Substitutions in an antibody Fv directed at an actinomycete acyl carrier protein

The target was an acyl carrier protein from Actinomycetes: MQAIAERVSVLLSDQFKVKPETIASEVTLGKLSFDSLVLIELGLVLDKEFGVEIADGELTEQHTLDDLVQLLSAKGAAV

The starting binder was an antibody Fv: VH: QVQLVQSGAEVKKPGASVKVSCKAFGYTYTEYYSHWVRQAPGQGLEWVGWISFKYGITRYAQKFQGRVTMTRDTSISTAYMELSRLRSDDTAVYYCARESGSYLSSALQYWGQGTMVTVSS VL: DIQMTQSPSSVSASVGDRVTIACQASQSIFNYVNWYQQRPGKAPQLLIYKASTLQSGVPSRFSGSGSGTDFTLTINSLQPEDFATYYCQQDLYPEFTFGGGTKLEIK

The two are predicted to dock like this:
Amino acid sequence: MQAIAERVSVLLSDQFKVKPETIASEVTLGKLSFDSLVLIELGLVLDKEFGVEIADGELTEQHTLDDLVQLLSAKGAAV
Amino acid sequence: QVQLVQSGAEVKKPGASVKVSCKAFGYTYTEYYSHWVRQAPGQGLEWVGWISFKYGITRYAQKFQGRVTMTRDTSISTAYMELSRLRSDDTAVYYCARESGSYLSSALQYWGQGTMVTVSS
Amino acid sequence: DIQMTQSPSSVSASVGDRVTIACQASQSIFNYVNWYQQRPGKAPQLLIYKASTLQSGVPSRFSGSGSGTDFTLTINSLQPEDFATYYCQQDLYPEFTFGGGTKLEIK
């Protein structure tokens, strides 16, 4: 869980220009300017990074970082 | 050498729409944002919104939500801003601006020459 | 959204003077502040980003400082070309709001 969160945070900063200071467990993807199109790209990147499958529409603007970490863990992302 | 060239001045009546273009030369980044900033006569700078070239994803300042549409054509490195239902207080110079490409920065290094939009009855 | 309060709104100074312009954010923006110069009739030009990093080609008499909520732009030994309007801007996250500007006039 904590290791997944750290990897996600680095990925958001490196590939999506998310400023590290805005990454908090309660912040939604919508607040970080992820709309439906960017969420599809995020899903593809997470599939590659964690070896999981994320369906179109499965990520939403209302997801927080914590929600995303839980989703990845539930799909079998390794720690 | 990066250069942003905007379309020419426009004179519009209230209720009309205007579409301003901004073509980039020498700027090849697609993952960075194109910004629009306006300045009413004698006033300060006001951020209107941005669009990513790669994704076409937009964010608008709340006061323009519902009246502004930003688009881009990646094949010709051109961004567009369309403002509808124009009012006299939309009279301003509209600038396009692009980010420097510095890591984790949205600082606006490159600016177009500005497009004057005049809205008069 | 994040409000940027800039002071003073105008200042009169002479060539050779040292001028300091302040900008205050309504919440912590860490060091995500940019400073722009706008000469009359021209587009703005980037001077400083990340609060204190000088943009390439900007004279060293310009400097920026601050973090959190309080930021300053300093011009040492004012030159004739420095008479312009100066804006701060936060770029932590949208909306990327500007300060109200500081007009620097010749005395």

The site examined included target residues Asp14 to Lys17, Lys19 to Thr22, Lys31 to Ser33, Asp35, Val38, Glu41 and Val45. It was mostly helical, with Lys17, Lys19, Ser33 and Asp35 in loops, and mixed charged side chains with hydrophobic ones. Binder residues are marked HC (heavy chain) or LC (light chain) and numbered sequentially along each chain. All structures and binding outcomes described here were predicted by computation, and none was measured in an assay. Each candidate was compared with its parent, the best design up to that point.

The first candidate, HC Glu99→Trp, ranked worse than the starting design. It exchanged an acidic side chain in CDR-H3 for a large aromatic one. Neither design could be placed reliably on the target, so no contact explained the difference.

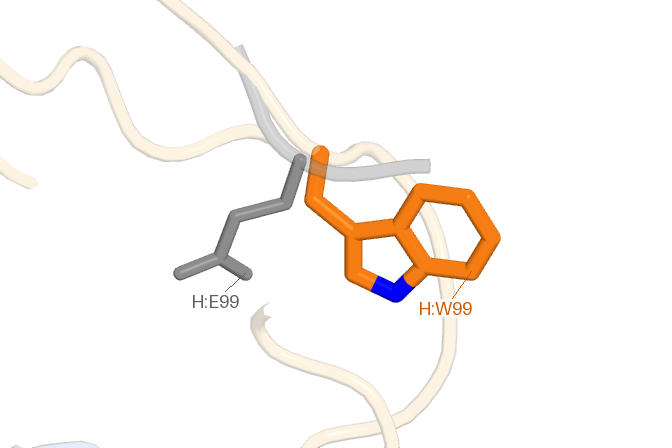
HC Glu99→Trp, with the old side chain in gray and the new one in orange; target residues, blue in the close-ups, were too distant to be drawn here. Here and below, any dashes link polar atoms that lie close in one sampled model; the text goes by what most predictions agree on, which may be fewer bonds.

HC Tyr32→Lys together with LC Phe30→Arg decreased predicted affinity. Both substitutions replaced an aromatic ring with a positive charge, in CDR-H1 and CDR-L1 respectively. The pose was again uncertain, and the loss could not be assigned to either one.

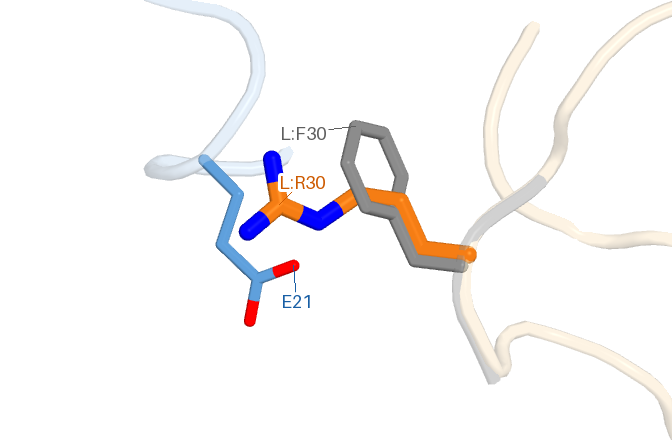
LC Phe30→Arg, shown with target Glu21.

HC Glu99→Gly was computed to be unfavorable. There was still no dependable model of the complex. Since both enlarging and removing the side chain had lowered the rank, the glutamate itself, perhaps through its charge, appeared to be useful.

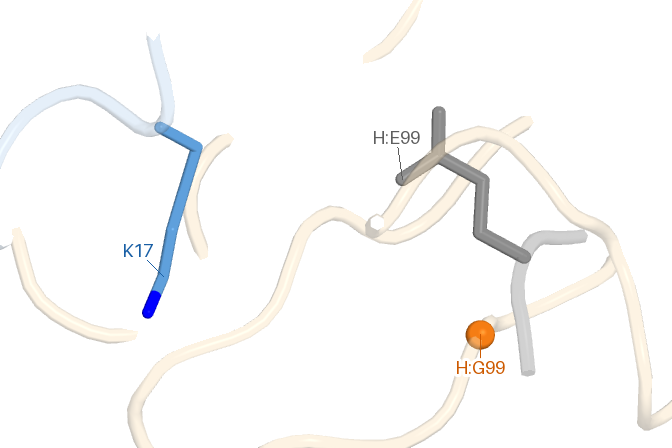
HC Glu99→Gly, shown with target Lys17.

A candidate combining HC Ile57→Phe and LC Pro94→Lys ranked about level with the parent. It placed a ring in CDR-H2 and a charge in CDR-L3 without producing a well-defined pose. The starting design remained the parent.

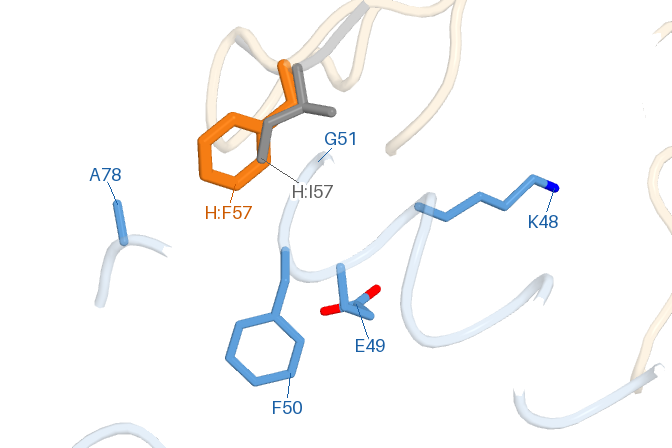
HC Ile57→Phe, shown with target Lys48, Glu49, Phe50, Gly51 and Ala78.

HC Tyr33→Phe greatly increased predicted affinity. Whereas the parent had no reliable placement, this candidate settled on the target with the CDR-H1 phenylalanine against target Gln15 and Lys17. The two side chains differ only by a hydroxyl group, which suggested that the ring suited this spot but the hydroxyl was either crowded or buried without a hydrogen-bond partner. This candidate became the parent.

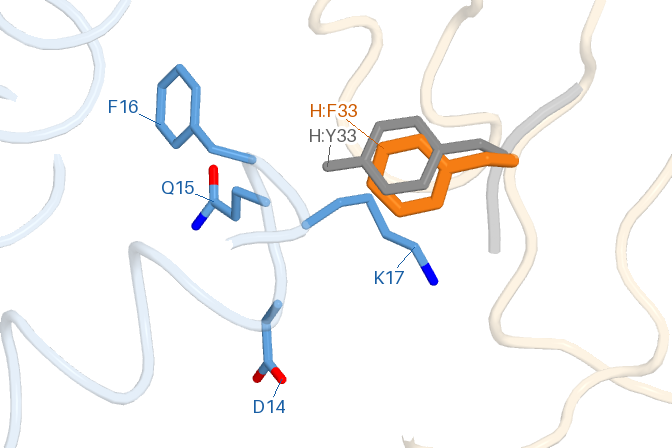
HC Tyr33→Phe, shown with target Asp14, Gln15, Phe16 and Lys17.

HC Tyr55→Leu with HC Ser105→Arg gave a much poorer predicted binder. In CDR-H2, the leucine lay against target Gln15 as the tyrosine had. In CDR-H3, the arginine made a backbone hydrogen bond to target Lys17, which the serine had only grazed. Elsewhere, HC Trp50 lost its packing with target Phe16, HC Thr58 lost its hydrogen bond to target Glu41, HC Ile57 traded target Gln15 for Glu41, and HC Leu104 met target Ser13. The new contacts apparently did not compensate for the disturbance of CDR-H2, although neither substitution could be singled out.

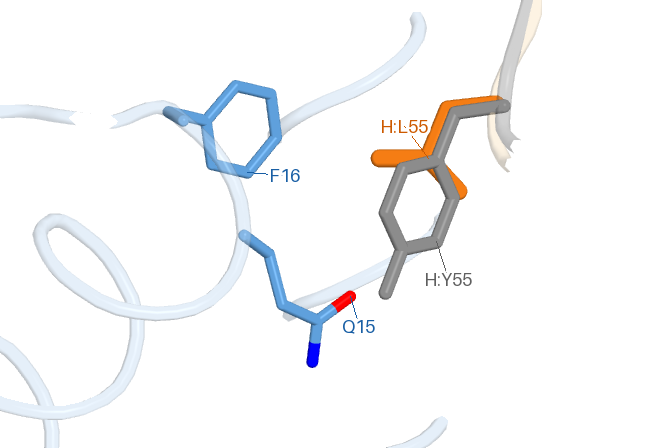
HC Tyr55→Leu, shown with target Gln15 and Phe16.

With HC Ile57→Tyr, the design ranked far worse. The isoleucine had rested against target Gln15, Phe16 and Val45, whereas the tyrosine variant could not be positioned with confidence. A long ring with a polar tip may have fitted this patch less well than a compact aliphatic group. Phenylalanine had shown no clear cost here, but only alongside a second substitution and in a design with no defined pose to lose.

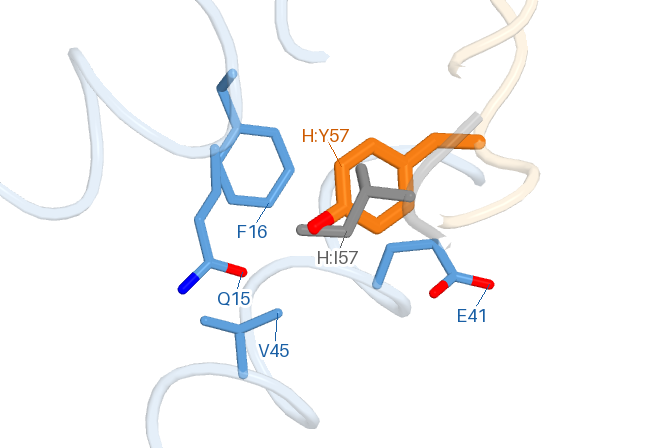
HC Ile57→Tyr, shown with target Gln15, Phe16, Glu41 and Val45.

HC Trp50→Lys sharply decreased predicted affinity. The CDR-H2 tryptophan had packed against target Phe16, and without it the model no longer gave a clear binding mode. A flexible, charged lysine was probably a poor substitute for a broad indole face beside a phenyl ring.

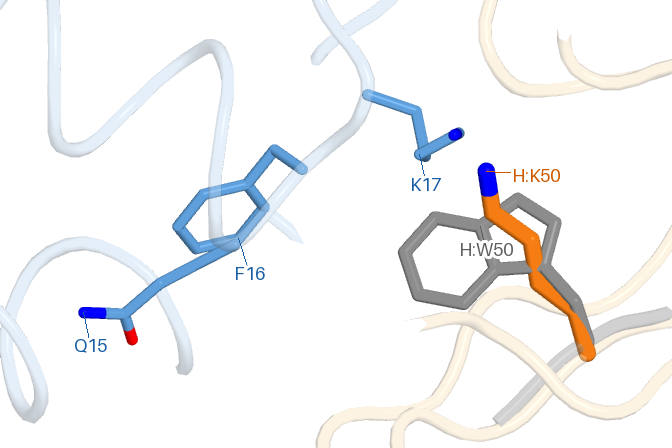
HC Trp50→Lys laid onto the parent's pose, with target Gln15, Phe16 and Lys17.

The pair HC Tyr55→Thr and HC Ser106→Arg was computed to be strongly unfavorable. In the parent, the tyrosine contacted target Gln15 and the CDR-H3 serine hydrogen-bonded to target Lys19; the candidate had no trustworthy pose. Threonine offers less packing surface, and arginine would bring a bulky positive group near a lysine. Either could have contributed.

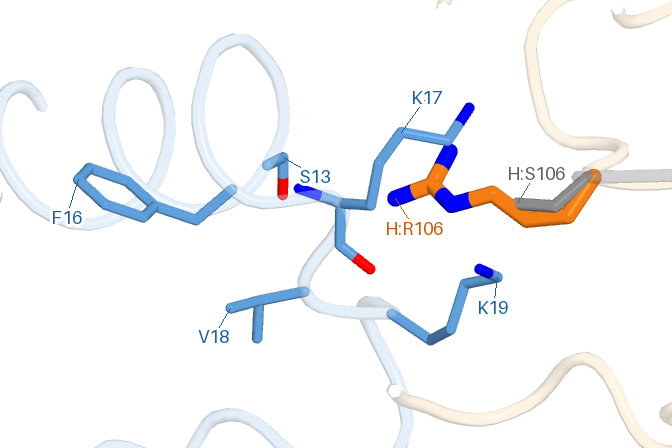
HC Ser106→Arg laid onto the parent's pose, with target Ser13, Phe16, Lys17, Val18 and Lys19.

HC Phe33→Val produced a poorer predicted binder. Valine kept the contact with target Lys17 but not that with Gln15. The hydrogen bond from HC Thr58 to target Glu41 also disappeared, while HC Tyr55 gained packing against target Val45. Taken with the tyrosine result, this suggested that the position needed the reach of a ring without a polar tip.

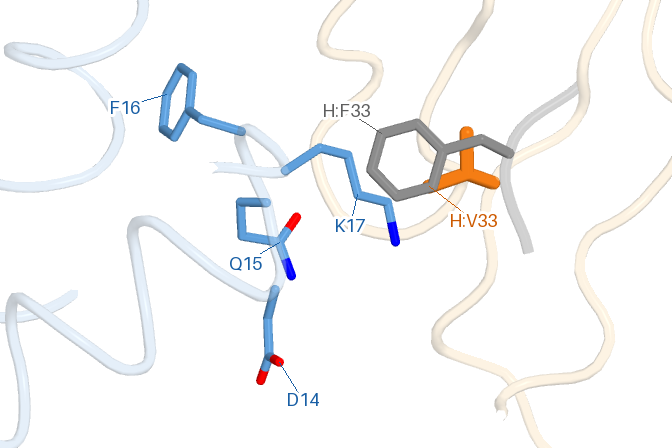
HC Phe33→Val, shown with target Asp14, Gln15, Phe16 and Lys17.

After HC Ile57→Ala, predicted affinity decreased. The isoleucine's packing against target Gln15, Phe16 and Val45 gave way to marginal contact with Val38 and Glu41, and LC Tyr93 lost its contact with target Leu32. A methyl group was probably too small to cover the patch.

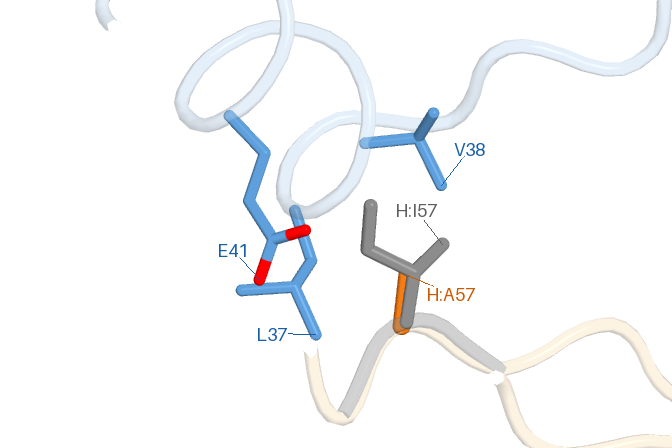
HC Ile57→Ala, shown with target Leu37, Val38 and Glu41.

The candidate carrying HC Tyr55→Ala and HC Ile57→Gln ranked worse. The alanine made no persistent contact where the tyrosine had met target Gln15, and the glutamine only skimmed target Gln15, Phe16, Glu41 and Val45. Hydrogen bonds from HC Thr58 to target Glu41 and from HC Ser106 to target Lys19 were lost, while HC Ser105 gained a backbone hydrogen bond to target Lys17. Looser CDR-H2 packing was a plausible cause, with the share of each substitution unresolved.

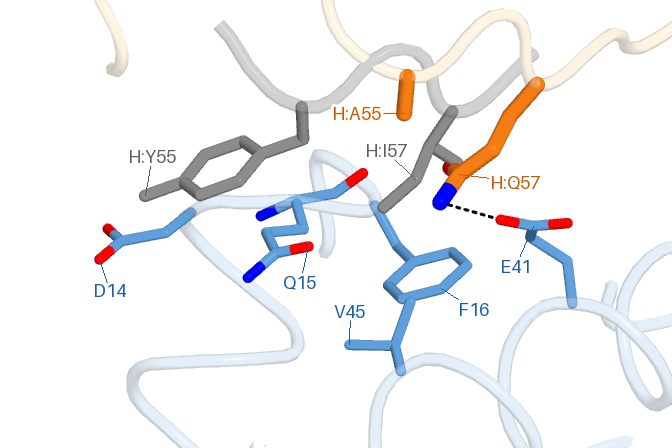
HC Tyr55→Ala and HC Ile57→Gln, shown with target Asp14, Gln15, Phe16, Glu41 and Val45.

HC Trp50→Gln made the Fv a far poorer predicted binder. As with lysine, removing the ring that lay against target Phe16 left the pose uncertain. Because glutamine is neutral, loss of the large aromatic surface seemed a better explanation for both results than added charge.

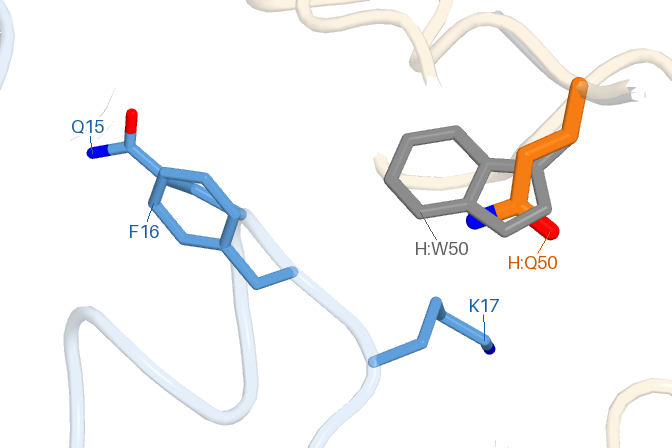
HC Trp50→Gln laid onto the parent's pose, with target Gln15, Phe16 and Lys17.

HC Ser105→Trp left predicted affinity essentially unchanged. Like the serine, the tryptophan only brushed target Lys17. HC Tyr103 gained packing against target Ser13, and HC Ser106 lost its hydrogen bond to target Lys19. The position seemed to tolerate bulk without profiting from it, and the substitution was not kept.

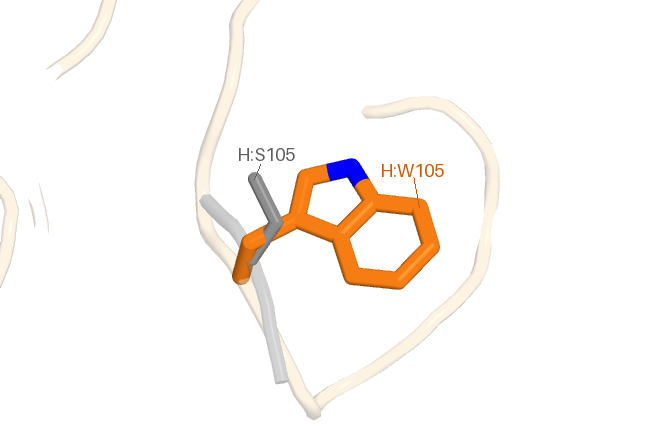
HC Ser105→Trp, with no target residue near enough to be drawn.

HC Arg59→Phe combined with LC Phe30→Ile increased predicted affinity. The CDR-H2 arginine had packed against target Ser33 and Val38 and hydrogen-bonded to the Ser33 backbone; phenylalanine preserved the packing without that bond. The LC isoleucine lay against target Glu21, as its predecessor had. In addition, HC Tyr55 formed a hydrogen bond to target Asp14, and LC Pro94 came to rest against target Ser33. A nonpolar ring may have suited target Val38 better than a charged group, but neither substitution was tested alone. Both were carried into the new parent.

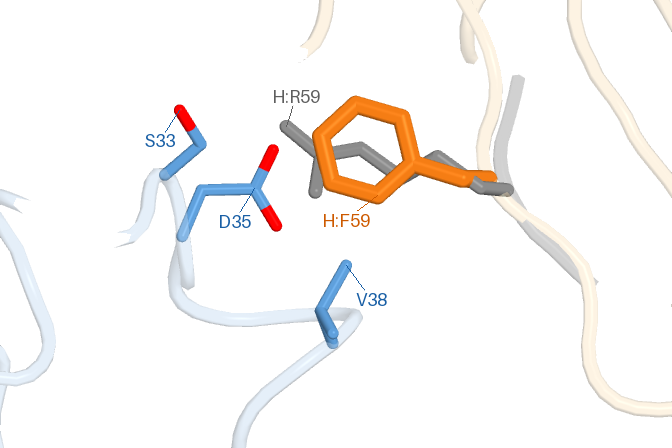
HC Arg59→Phe, shown with target Ser33, Asp35 and Val38.

HC Leu104→Gly was computed to be favorable. The CDR-H3 leucine had packed against target Pro20, whereas glycine made only faint contact with target Lys19 and Pro20, and HC Ser102 lost a backbone hydrogen bond to target Lys17. The contacts therefore did not explain the gain. Glycine permits backbone angles that other residues disfavor and may have relieved strain in the loop. The substitution was retained.

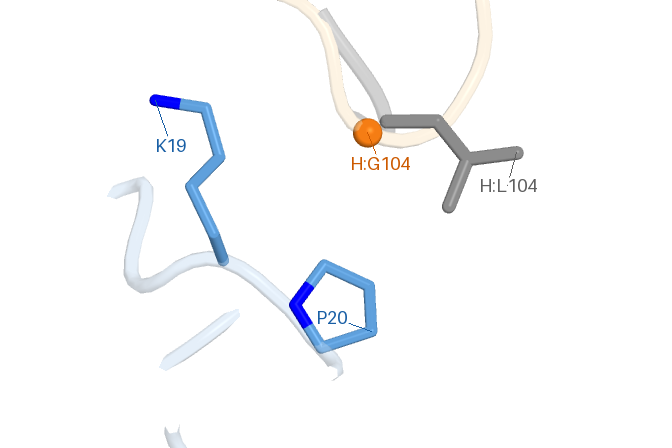
HC Leu104→Gly, shown with target Lys19 and Pro20.

This last candidate was the best design overall and ranked far better than the start. It carried HC Tyr33→Phe, HC Arg59→Phe, HC Leu104→Gly and LC Phe30→Ile, giving the sequence: VH: QVQLVQSGAEVKKPGASVKVSCKAFGYTYTEYFSHWVRQAPGQGLEWVGWISFKYGITFYAQKFQGRVTMTRDTSISTAYMELSRLRSDDTAVYYCARESGSYGSSALQYWGQGTMVTVSS VL: DIQMTQSPSSVSASVGDRVTIACQASQSIINYVNWYQQRPGKAPQLLIYKASTLQSGVPSRFSGSGSGTDFTLTINSLQPEDFATYYCQQDLYPEFTFGGGTKLEIK

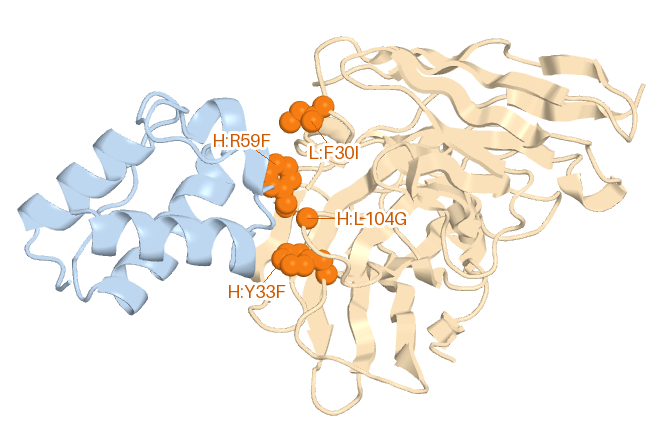
The whole final complex, with the target in pale blue, the binder in pale orange and the side chains that differ from the start as orange spheres.

Taken together, the predictions favored a closely fitted, largely nonpolar surface over target Gln15, Phe16 and Lys17. Single substitutions gave the clearest support to a plain phenyl ring at HC 33 against target Lys17, tryptophan at HC 50 against target Phe16, and a branched aliphatic isoleucine at HC 57 against target Gln15 and Phe16. HC Tyr55 also covered target Gln15, and every candidate that replaced it ranked lower, though always with a second substitution. An acidic residue was favored at HC 99, where glutamate formed a salt bridge with target Lys17 in the final model, a possible reason for the earlier losses with tryptophan and glycine.

Around this core, the confidently modelled final interface met charged target residues with hydrogen bonds: HC Ser106 and the LC Asp91 backbone to target Lys19, LC Tyr32 to target Glu21, and framework residue HC Gln65 to target Asp35. Further packing came from HC Tyr103 on target Pro20, LC Leu92 on target Lys19 and Thr22, LC Tyr93 on target Thr22, Lys31 and Leu32, and LC Pro94 on target Ser33. None of these positions was varied alone. HC Phe59, over target Ser33 and Val38, and LC Ile30, beside target Glu21, were favored as a pair, and glycine was preferred to leucine at HC 104.

The predictions argued against a hydroxyl-bearing ring or a short side chain at HC 33, polar replacements for HC Trp50, tyrosine or alanine at HC 57, and removal of the acid at HC 99. They also gave no support to arginine at HC 105 or HC 106, near target Lys17 and Lys19, although that evidence came only from paired substitutions.